Client: The target is an acetyltransferase (GNAT) family protein from Pseudomonadota.

Target sequence: MVIVPLNSRIHDRSGFDCGVKPLNNFLKLTANQLGERDHSRSYVLVDPIQPSQIIGFYTLTMINFQLDNLPLTLQNKHKFVESAGLISRLAVDKRFQGKRFGSKLLVDALVNLKRAAEIVGFPVVFVDAKEGRADFYSQYGFEPIDQQRLFMTVAAIRKMLSKY

Starting minibinder: DEEEEEDEEMTEEEREELTAEVLRLYKAYAKKQGGTNPKNAKEFIENAKGKYTKSQYRSLALQFRFDLQ

A model of the two together, with the target as the first chain:
Amino acid sequence: MVIVPLNSRIHDRSGFDCGVKPLNNFLKLTANQLGERDHSRSYVLVDPIQPSQIIGFYTLTMINFQLDNLPLTLQNKHKFVESAGLISRLAVDKRFQGKRFGSKLLVDALVNLKRAAEIVGFPVVFVDAKEGRADFYSQYGFEPIDQQRLFMTVAAIRKMLSKY
Amino acid sequence: DEEEEEDEEMTEEEREELTAEVLRLYKAYAKKQGGTNPKNAKEFIENAKGKYTKSQYRSLALQFRFDLQ
């Protein structure tokens, strides 16, 4: 199983179903176009011997950083920062759920965001969690800031990844 | 090509080496899985010869090595 950039000429987006219609539709209709325009980057988990079948995906982008919802200590520490990384989407096809592929996708996303932060510089990563997914992200050290968004500092990500 | 404008630099020699390593690992992976149909093999090989960054080739190699353990 490998994670590679989405390639619309190879990967079959129409067959993907994670059980959450907005996530299915994003992959089907939007993800490739945004990648071609450098608005975001989408990555897919595939079995290399069946490379067109998308097992799962995630999407990365940058967003404007809003301090107001973070703990005061972080607000003081990062008050001049304007940008953060975002995992805007993460999903696994129903046929492949319950096999820890979501964890594989998340770890890969965090590795890529850590590398991006080492090049560009941003202190915080957000993730947008669809209903019922907050607990999954909390296992990795993400903390909620509102109903759908959790955060993790790049320092905490670096520490979590160093345990391997 | 825009690959030379990315944040990570990769020489042409490095590209050839990393691509060759990924393709060797793919062949070993496919054999361990009991083979693959020729169309699927062609699709993966042509995509792997695409314009990945240095870190993407290294990530692919690591993921294959993990699966081959």
């Amino acid at each position: 199983m490998v994670i590679v950039p989405l390639n619309s000429r190879i990967h079959d987006r129409s067959g993907f179903d994670c059980g959450v219609k907005p996530l299915n539709n994003f992959l089907k209709l939007t993800a490739n176009q945004l990648g071609e325009r450098d608005h975001s980057r989408s990555y897919v988990l595939v079995d290399p011997i069946q490379p067109s079948q998308i097992i799962g995906f995630y999407t990365l982008t940058m967003i404007n950083f809003q301090l107001d919802n973070l703990p005061l200590t972080l607000q003081n520490k990062h008050k001049f920062v304007e940008s953060a990384g975002l995992i805007s989407r993460l999903a696994v096809d129903k046929r492949f759920q319950g096999k820890r592929f979501g964890s594989k996708l998340l770890v890969d996303a965090l590795v890529n965001l850590k590398r991006a932060a080492e090049i560009v510089g941003f202190p915080v990563v957000f993730v947008d969690a669809k209903e019922g997914r907050a607990d999954f992200y909390s296992q990795y050290g993400f903390e909620p800031i509102d109903q759908q968004r959790l955060f993790m500092t790049v320092a905490a990500i670096r520490k979590m990844l160093s345990k391997y | 090509d825009e690959e030379e404008e990315e944040d990570e630099e990769m020489t042409e020699e490095e590209r050839e080496e990393l691509t060759a390593e990924v393709l060797r690992l793919y062949k070993a992976y496919a054999k361990k899985q009991g083979g693959t149909n020729p169309k699927n093999a062609k699709e993966f090989i042509e995509n792997a010869k695409g314009k990945y960054t240095k870190s993407q080739y290294r990530s692919l190699a690591l993921q294959f090595r993990f699966d081959l353990q």

Consultant: All the structures and outcomes here are computed, with predicted complexes judged at their interface, and none is measured.

Client: What does N47M do in the binder's second helix?

Consultant: Computed binding goes up sharply. Asn47 hydrogen-bonds to the target's Asn7 and rests against its Ile10. Methionine gives up that bond but lies against the target's Val4, Ile10 and His11, while the binder's Glu46 also meets Ile10. A flexible, nonpolar side chain seems to suit this largely hydrophobic patch. This variant becomes the current lead.

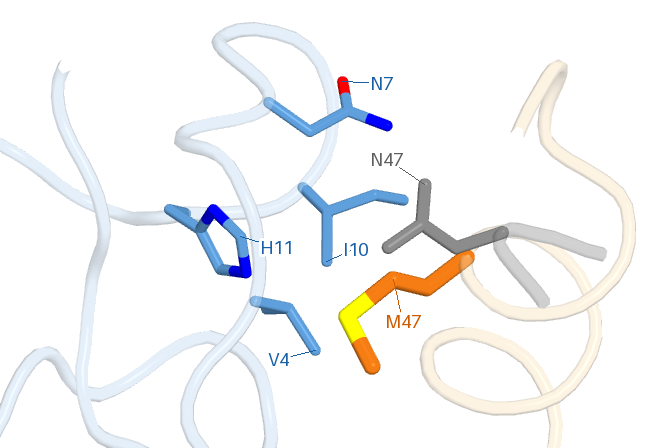
N47M near the target's Val4, Asn7, Ile10 and His11, with the old side chain gray, the new one orange and target residues blue. Here and below, any dashes link polar atoms that lie close in one sampled model; the discussion ignores those that don't recur across predictions.

Client: And E43L, one turn earlier in that helix?

Consultant: Computed binding goes up, so Leu43 is carried forward. Both side chains only graze the target's Ile10, Pro51 and Ser52, so the contacts don't explain the gain. Leucine may support the helix while sitting more comfortably than a charge beside nonpolar residues.

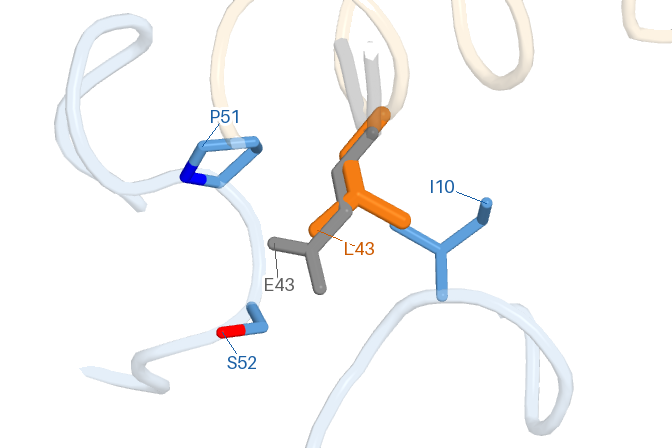
E43L beside the target's Ile10, Pro51 and Ser52.

Client: What about Y29K in the first helix?

Consultant: Computed binding goes down steeply. Tyr29 hydrogen-bonds to the target's Asp47 and presses its ring against Pro48 and Ile49 in the same loop. With lysine, the binder has no reliable predicted placement. A positive charge might look suited to an aspartate, but it apparently cannot replace the ring and hydroxyl together.

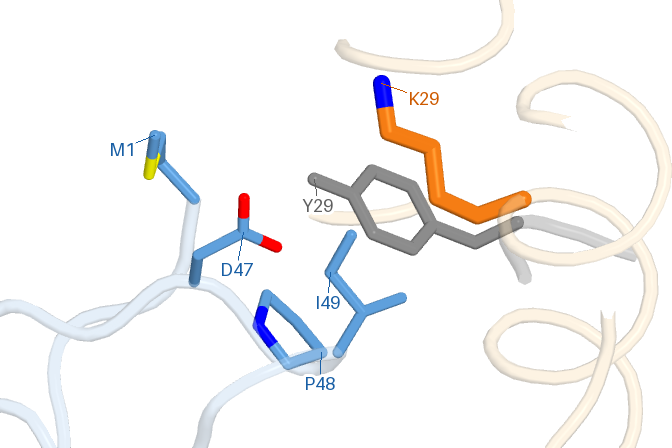
Y29K laid onto the earlier design's pose, with the target's Met1, Asp47, Pro48 and Ile49.

Client: How does E3K fare, near the binder's N-terminus?

Consultant: Computed binding holds about level. Neither glutamate nor lysine makes lasting contact with the target from this loop, which probably explains why reversing the charge matters so little. The current lead keeps Glu3.

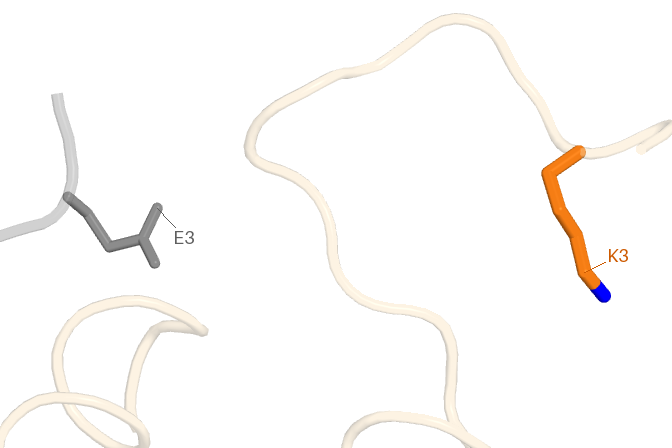
E3K, with the old binder laid onto the new pose and no target residue close enough to draw.

Client: Suppose S55W and D67F go into the third helix together?

Consultant: With that pair, computed binding goes down. Ser55 hydrogen-bonds to the target's Arg115, whereas tryptophan lies against Arg115 and Val111. Asp67 hydrogen-bonds to the backbone of the target's Met1, and phenylalanine finds no stable partner. The added packing may not repay the lost polar bonds, though this variant cannot separate the edits. Neither is kept.

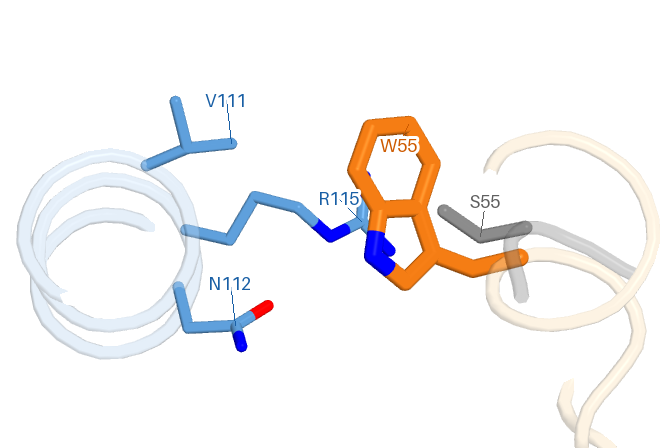
S55W with the target's Val111, Asn112 and Arg115.

Client: What happens with L43G?

Consultant: Computed binding goes down a long way. Leu43 only brushes the target's Ile10, Pro51 and Ser52, and glycine still brushes Ile10 and Pro51. That seems too small a difference to explain the drop. Glycine makes helices more flexible, so it may loosen the one that presents the binder's Phe44 and Met47.

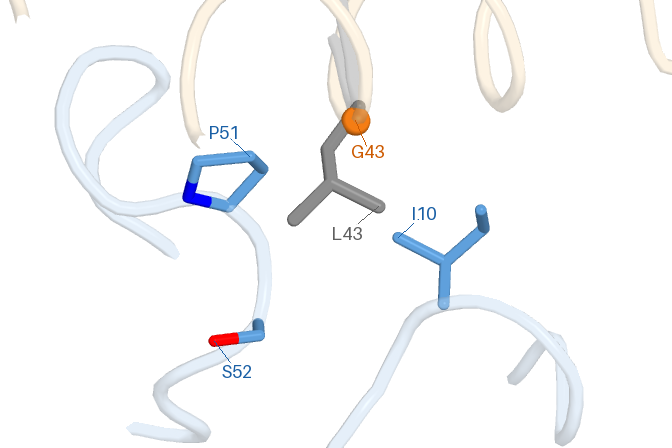
L43G near the target's Ile10, Pro51 and Ser52.

Client: And Q63L in the third helix?

Consultant: Here computed binding goes down. Gln63 lies against the target's Val2 and hydrogen-bonds to the backbone of its Ile3, both in a strand. Leucine retains the packing but has no polar group for that backbone. The binder's Met47 gains contact with the target's Pro51, apparently too little to compensate.

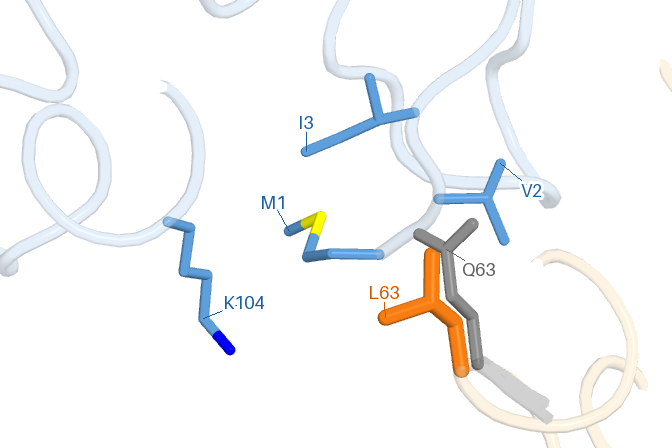
Q63L with the target's Met1, Val2, Ile3 and Lys104.

Client: What comes of A30F in the first helix?

Consultant: Computed binding goes down heavily. Ala30 hardly reaches the target's Ile49, while phenylalanine sits against it, and the binder's Tyr26 gains a hydrogen bond to the target's Pro48 backbone. However, the binder's Thr36 loses both its packing and its backbone bond with Ile49, and Gln63 loses its bond to the target's Ile3. The ring probably crowds its neighbors and shifts the interface.

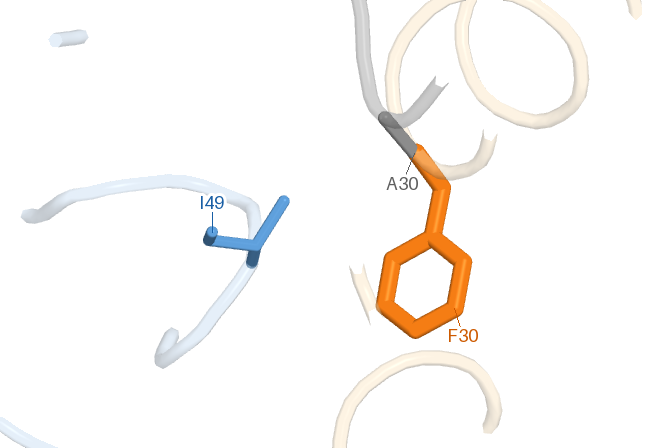
A30F beside the target's Ile49.

Client: How about Q33H combined with F44Y?

Consultant: Computed binding goes down by a wide margin. In the current lead, Gln33 in the first helix rests on the target's Ile49, and Phe44 in the second rests on its Pro48. The variant's placement is too uncertain to describe new contacts. A rigid histidine or an added hydroxyl could disturb the fit around this loop, but neither can be singled out.

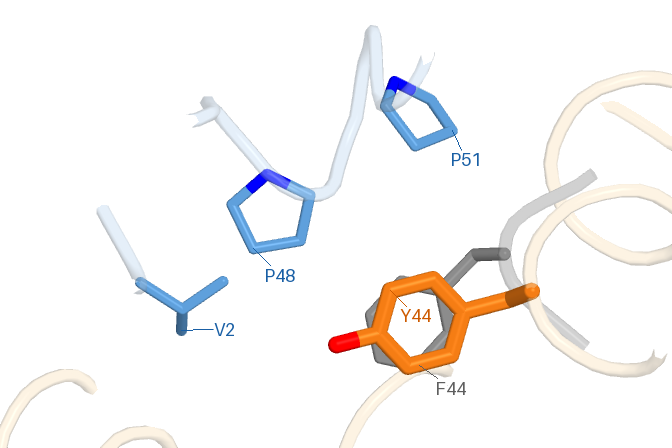
F44Y with the target's Val2, Pro48 and Pro51.

Client: What does Q63I give?

Consultant: Computed binding goes down sharply. Gln63's contacts with the target's Val2 and Ile3 give way to a complex that cannot be modelled with confidence. Like leucine, isoleucine cannot bond to the Ile3 backbone. It also branches close to its own backbone, which suits helices less well and may explain the larger loss.

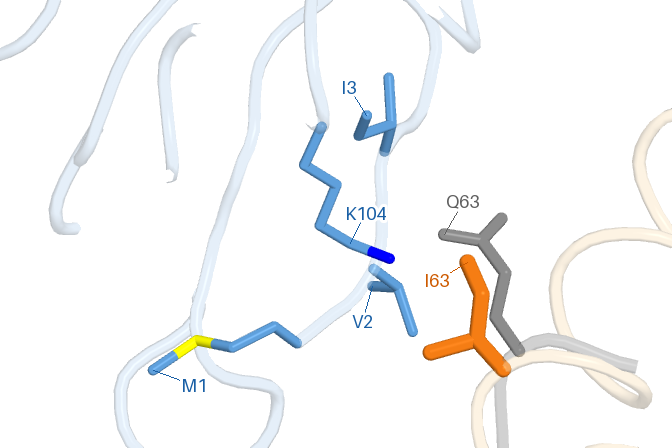
Q63I laid onto the earlier design's pose, with the target's Met1, Val2, Ile3 and Lys104.

Client: And E3S?

Consultant: Computed binding is essentially unchanged. Serine, like glutamate and lysine, forms no persistent contact with the target, so this loop position seems to contribute little. Glu3 stays.

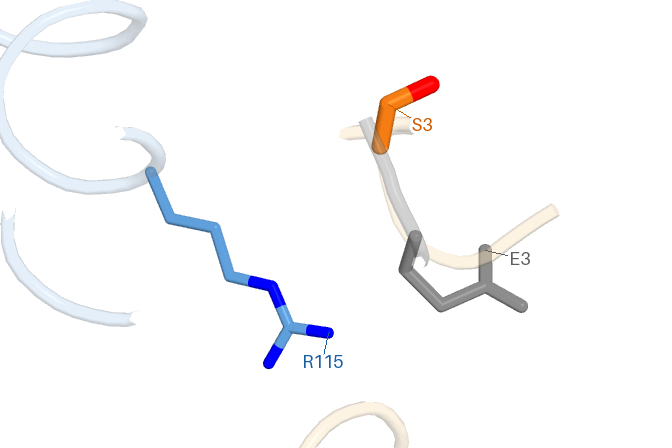
E3S with the target's Arg115.

Client: What is the effect of L43Y?

Consultant: Computed binding goes down. Tyrosine settles against the target's Ile10, which leucine only skims along with Pro51 and Ser52, and the binder's Glu46 gains a salt bridge to the target's Arg9. Those additions don't explain a loss. Of the residues tried here, leucine may best combine helix support with moderate nonpolar bulk.

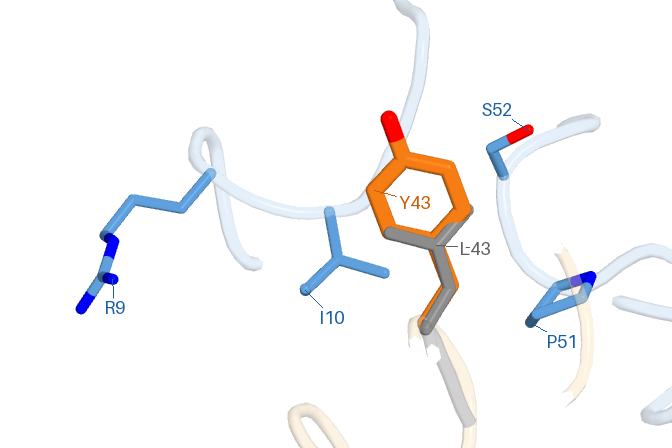
L43Y among the target's Arg9, Ile10, Pro51 and Ser52.

Client: What about Y26L in the first helix?

Consultant: Computed binding goes down markedly. Tyr26 lies against the target's Pro48, which leucine scarcely reaches. The binder's Thr36 also loses its packing on the target's Ile49, and Met47 loses the target's Ile10 and His11. New contacts from Leu43 to the target's Pro51 and Glu46 to its Arg9 don't make up for this. Aromatic rings pack well on proline, and this one may steady the wider interface.

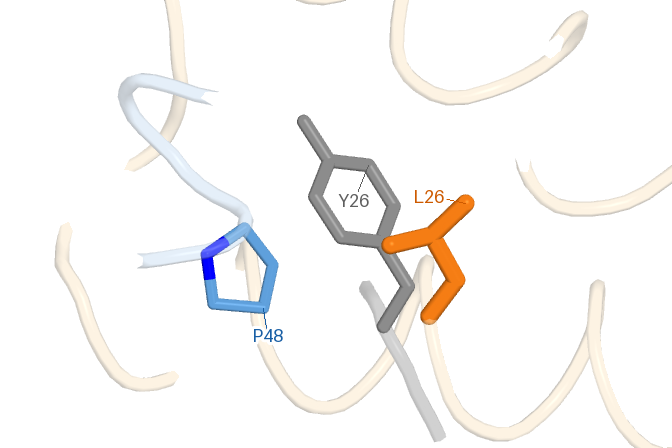
Y26L beside the target's Pro48.

Client: And M47F?

Consultant: Computed binding goes down substantially. Met47 spans the target's Val4, Ile10 and His11, but phenylalanine keeps only Ile10, and the binder's Glu46 loses its own contact with that residue. Being hydrophobic seems insufficient here: methionine can probably bend along a surface that a rigid ring cannot follow.

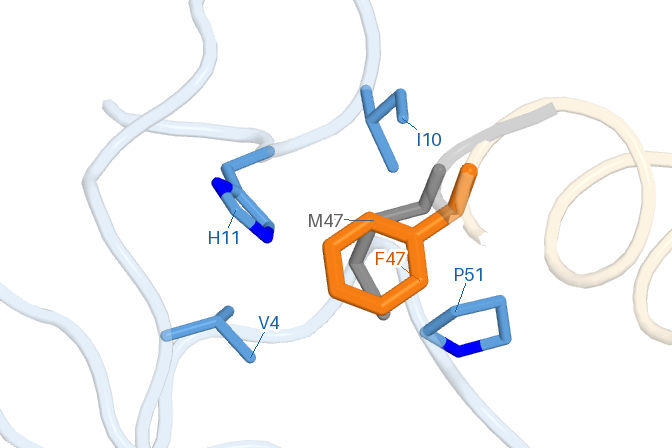
M47F with the target's Val4, Ile10, His11 and Pro51.

Client: How do Y26F and T36V do together?

Consultant: Computed binding goes up, and both edits enter the current lead. Phe26 keeps an aromatic ring on the target's Pro48. In the loop after the first helix, Val36 keeps threonine's packing on the target's Ile49 but loses its hydrogen bond to that backbone. Each edit removes a hydroxyl, which may make these surfaces easier to bury, though neither can take the credit alone.

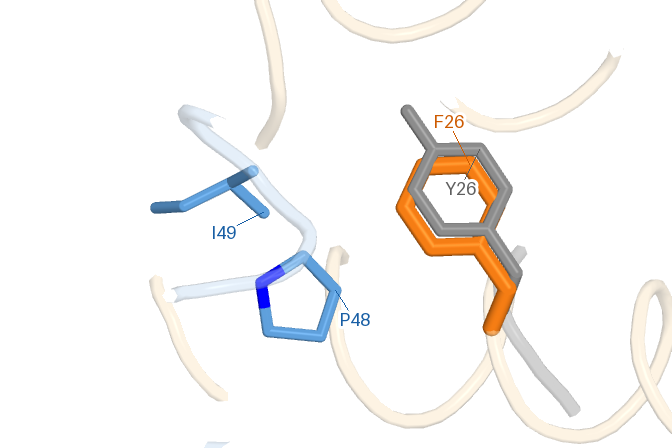
Y26F with the target's Pro48 and Ile49.

Client: What does D67F do by itself?

Consultant: Computed binding goes down. Asp67's hydrogen bond to the target's Met1 backbone disappears, and phenylalanine makes no lasting contact in exchange. This suggests the position needs a polar partner for the start of the target chain. It could also account for the earlier loss alongside S55W.

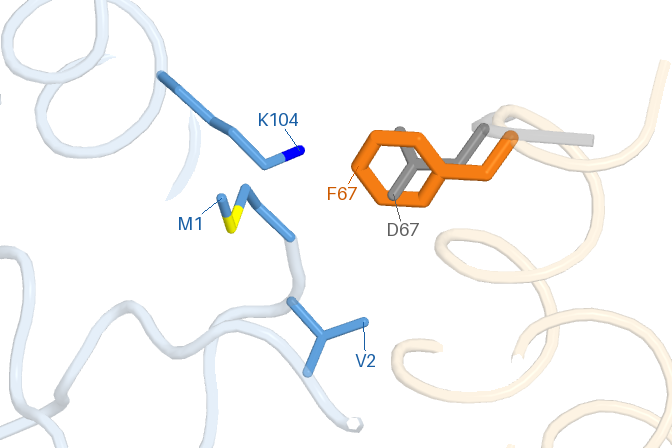
D67F near the target's Met1, Val2 and Lys104.

Client: What about K51M with Y52E, in the loop before the third helix?

Consultant: For this pair computed binding goes up, and both are carried forward. Lys51 has no stable contact, while methionine just grazes the target's Pro5. Tyr52 rests on that proline, and glutamate lets it go. The binder's Gln56 now lies against Pro5 instead, and Phe44 regains contact with the target's Pro51. The helices may settle more favorably, but the edits' separate effects are unknown.

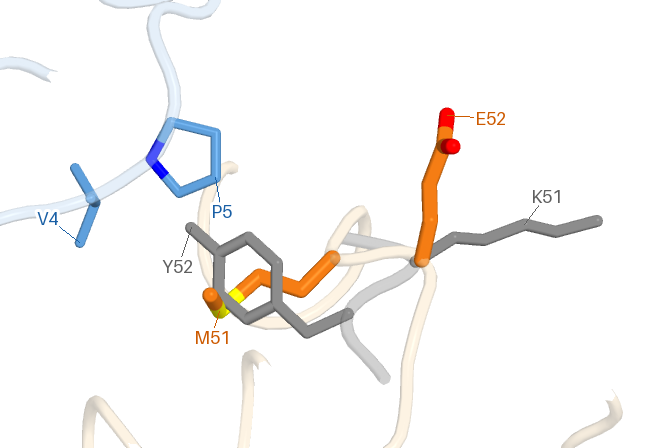
Y52E and K51M with the target's Val4 and Pro5.

Client: And F64L with F66D, in the third helix?

Consultant: Computed binding stays about the same. Leu64 covers the target's Val2 and Pro48 as phenylalanine does, and position 66 has no steady contact either way. The binder's Met51 gains the target's Val4 while Leu60 loses it. Phe44 loses the target's Pro51, and Tyr29 its bond to the Met1 backbone. These shifts seem to balance, and the current lead stands.

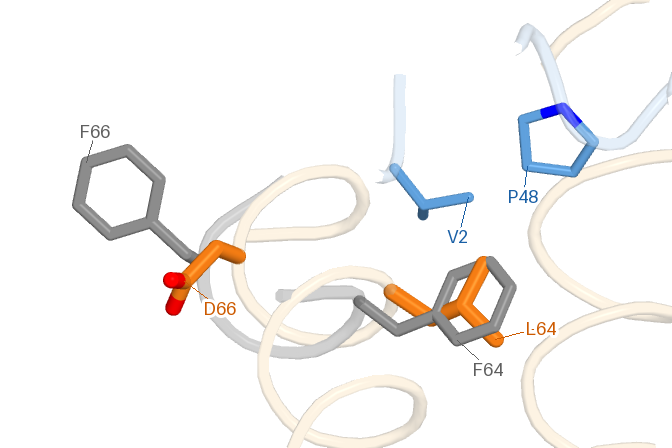
F64L and F66D with the target's Val2 and Pro48.

Client: What does F64L do alone?

Consultant: Again, computed binding barely moves. Leucine still lies against the target's Val2 and Pro48. The binder's Met51 again replaces Leu60 at the target's Val4, and Phe44 loses the target's Pro51. Position 64 seems to need nonpolar bulk without requiring a ring. Phe64 stays.

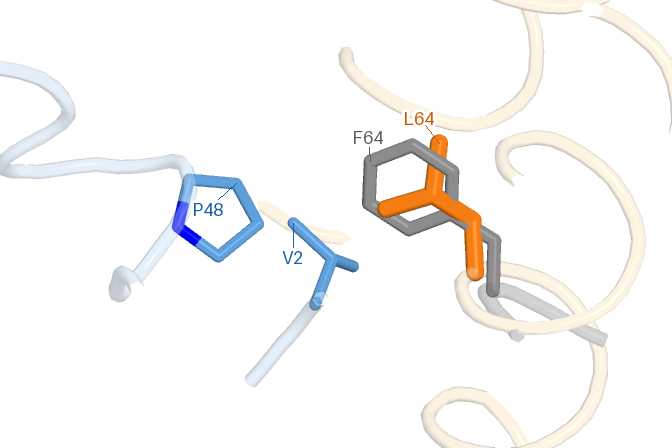
F64L against the target's Val2 and Pro48.

Client: Which design is best overall?

Consultant: The one carrying Y26F, T36V, E43L, N47M, K51M and Y52E. Its computed binding is far above the start's, and its interface is predicted with confidence.

Final sequence: DEEEEEDEEMTEEEREELTAEVLRLFKAYAKKQGGVNPKNAKLFIEMAKGMETKSQYRSLALQFRFDLQ

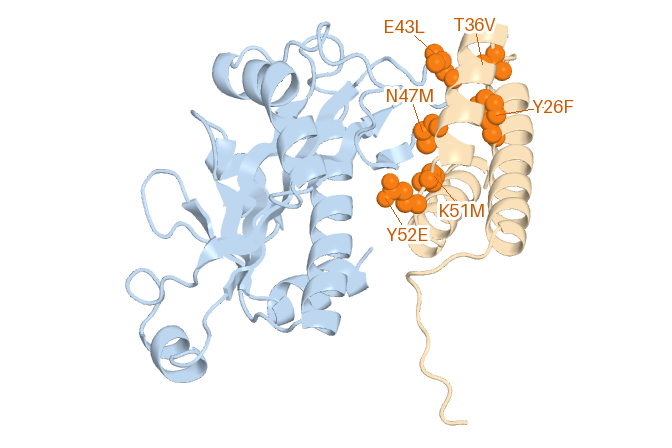
The final complex, with the target pale blue, the binder pale orange and side chains that differ from the start as orange spheres.

Client: So what does this target want from a binder?

Consultant: The predictions favor nonpolar cover for the target's loop at Pro48, Ile49 and Pro51. The binder supplies it with aromatic rings at 26, 29 and 44, helped by Gln33, Val36 and Asn40. On the target's N-terminal strand, Leu60 and a large nonpolar residue at 64 cover Val2, and Gln56 meets Pro5. Flexible Met47 suits the target's Ile10, with leucine favored nearby at 43.

They also favor well-placed polar groups: binder Tyr29 for the target's Asp47 and Met1 backbone, Asn40 for its Ile49 backbone, Gln63 for its Ile3 backbone and Asp67 for its Met1 backbone.

On these predictions, avoid leucine at binder position 26, lysine at 29, a bulky ring at 30 or 47, glycine or tyrosine at 43, and purely nonpolar residues at 63 or 67. An added contact can cost more than it brings if it unsettles those around it.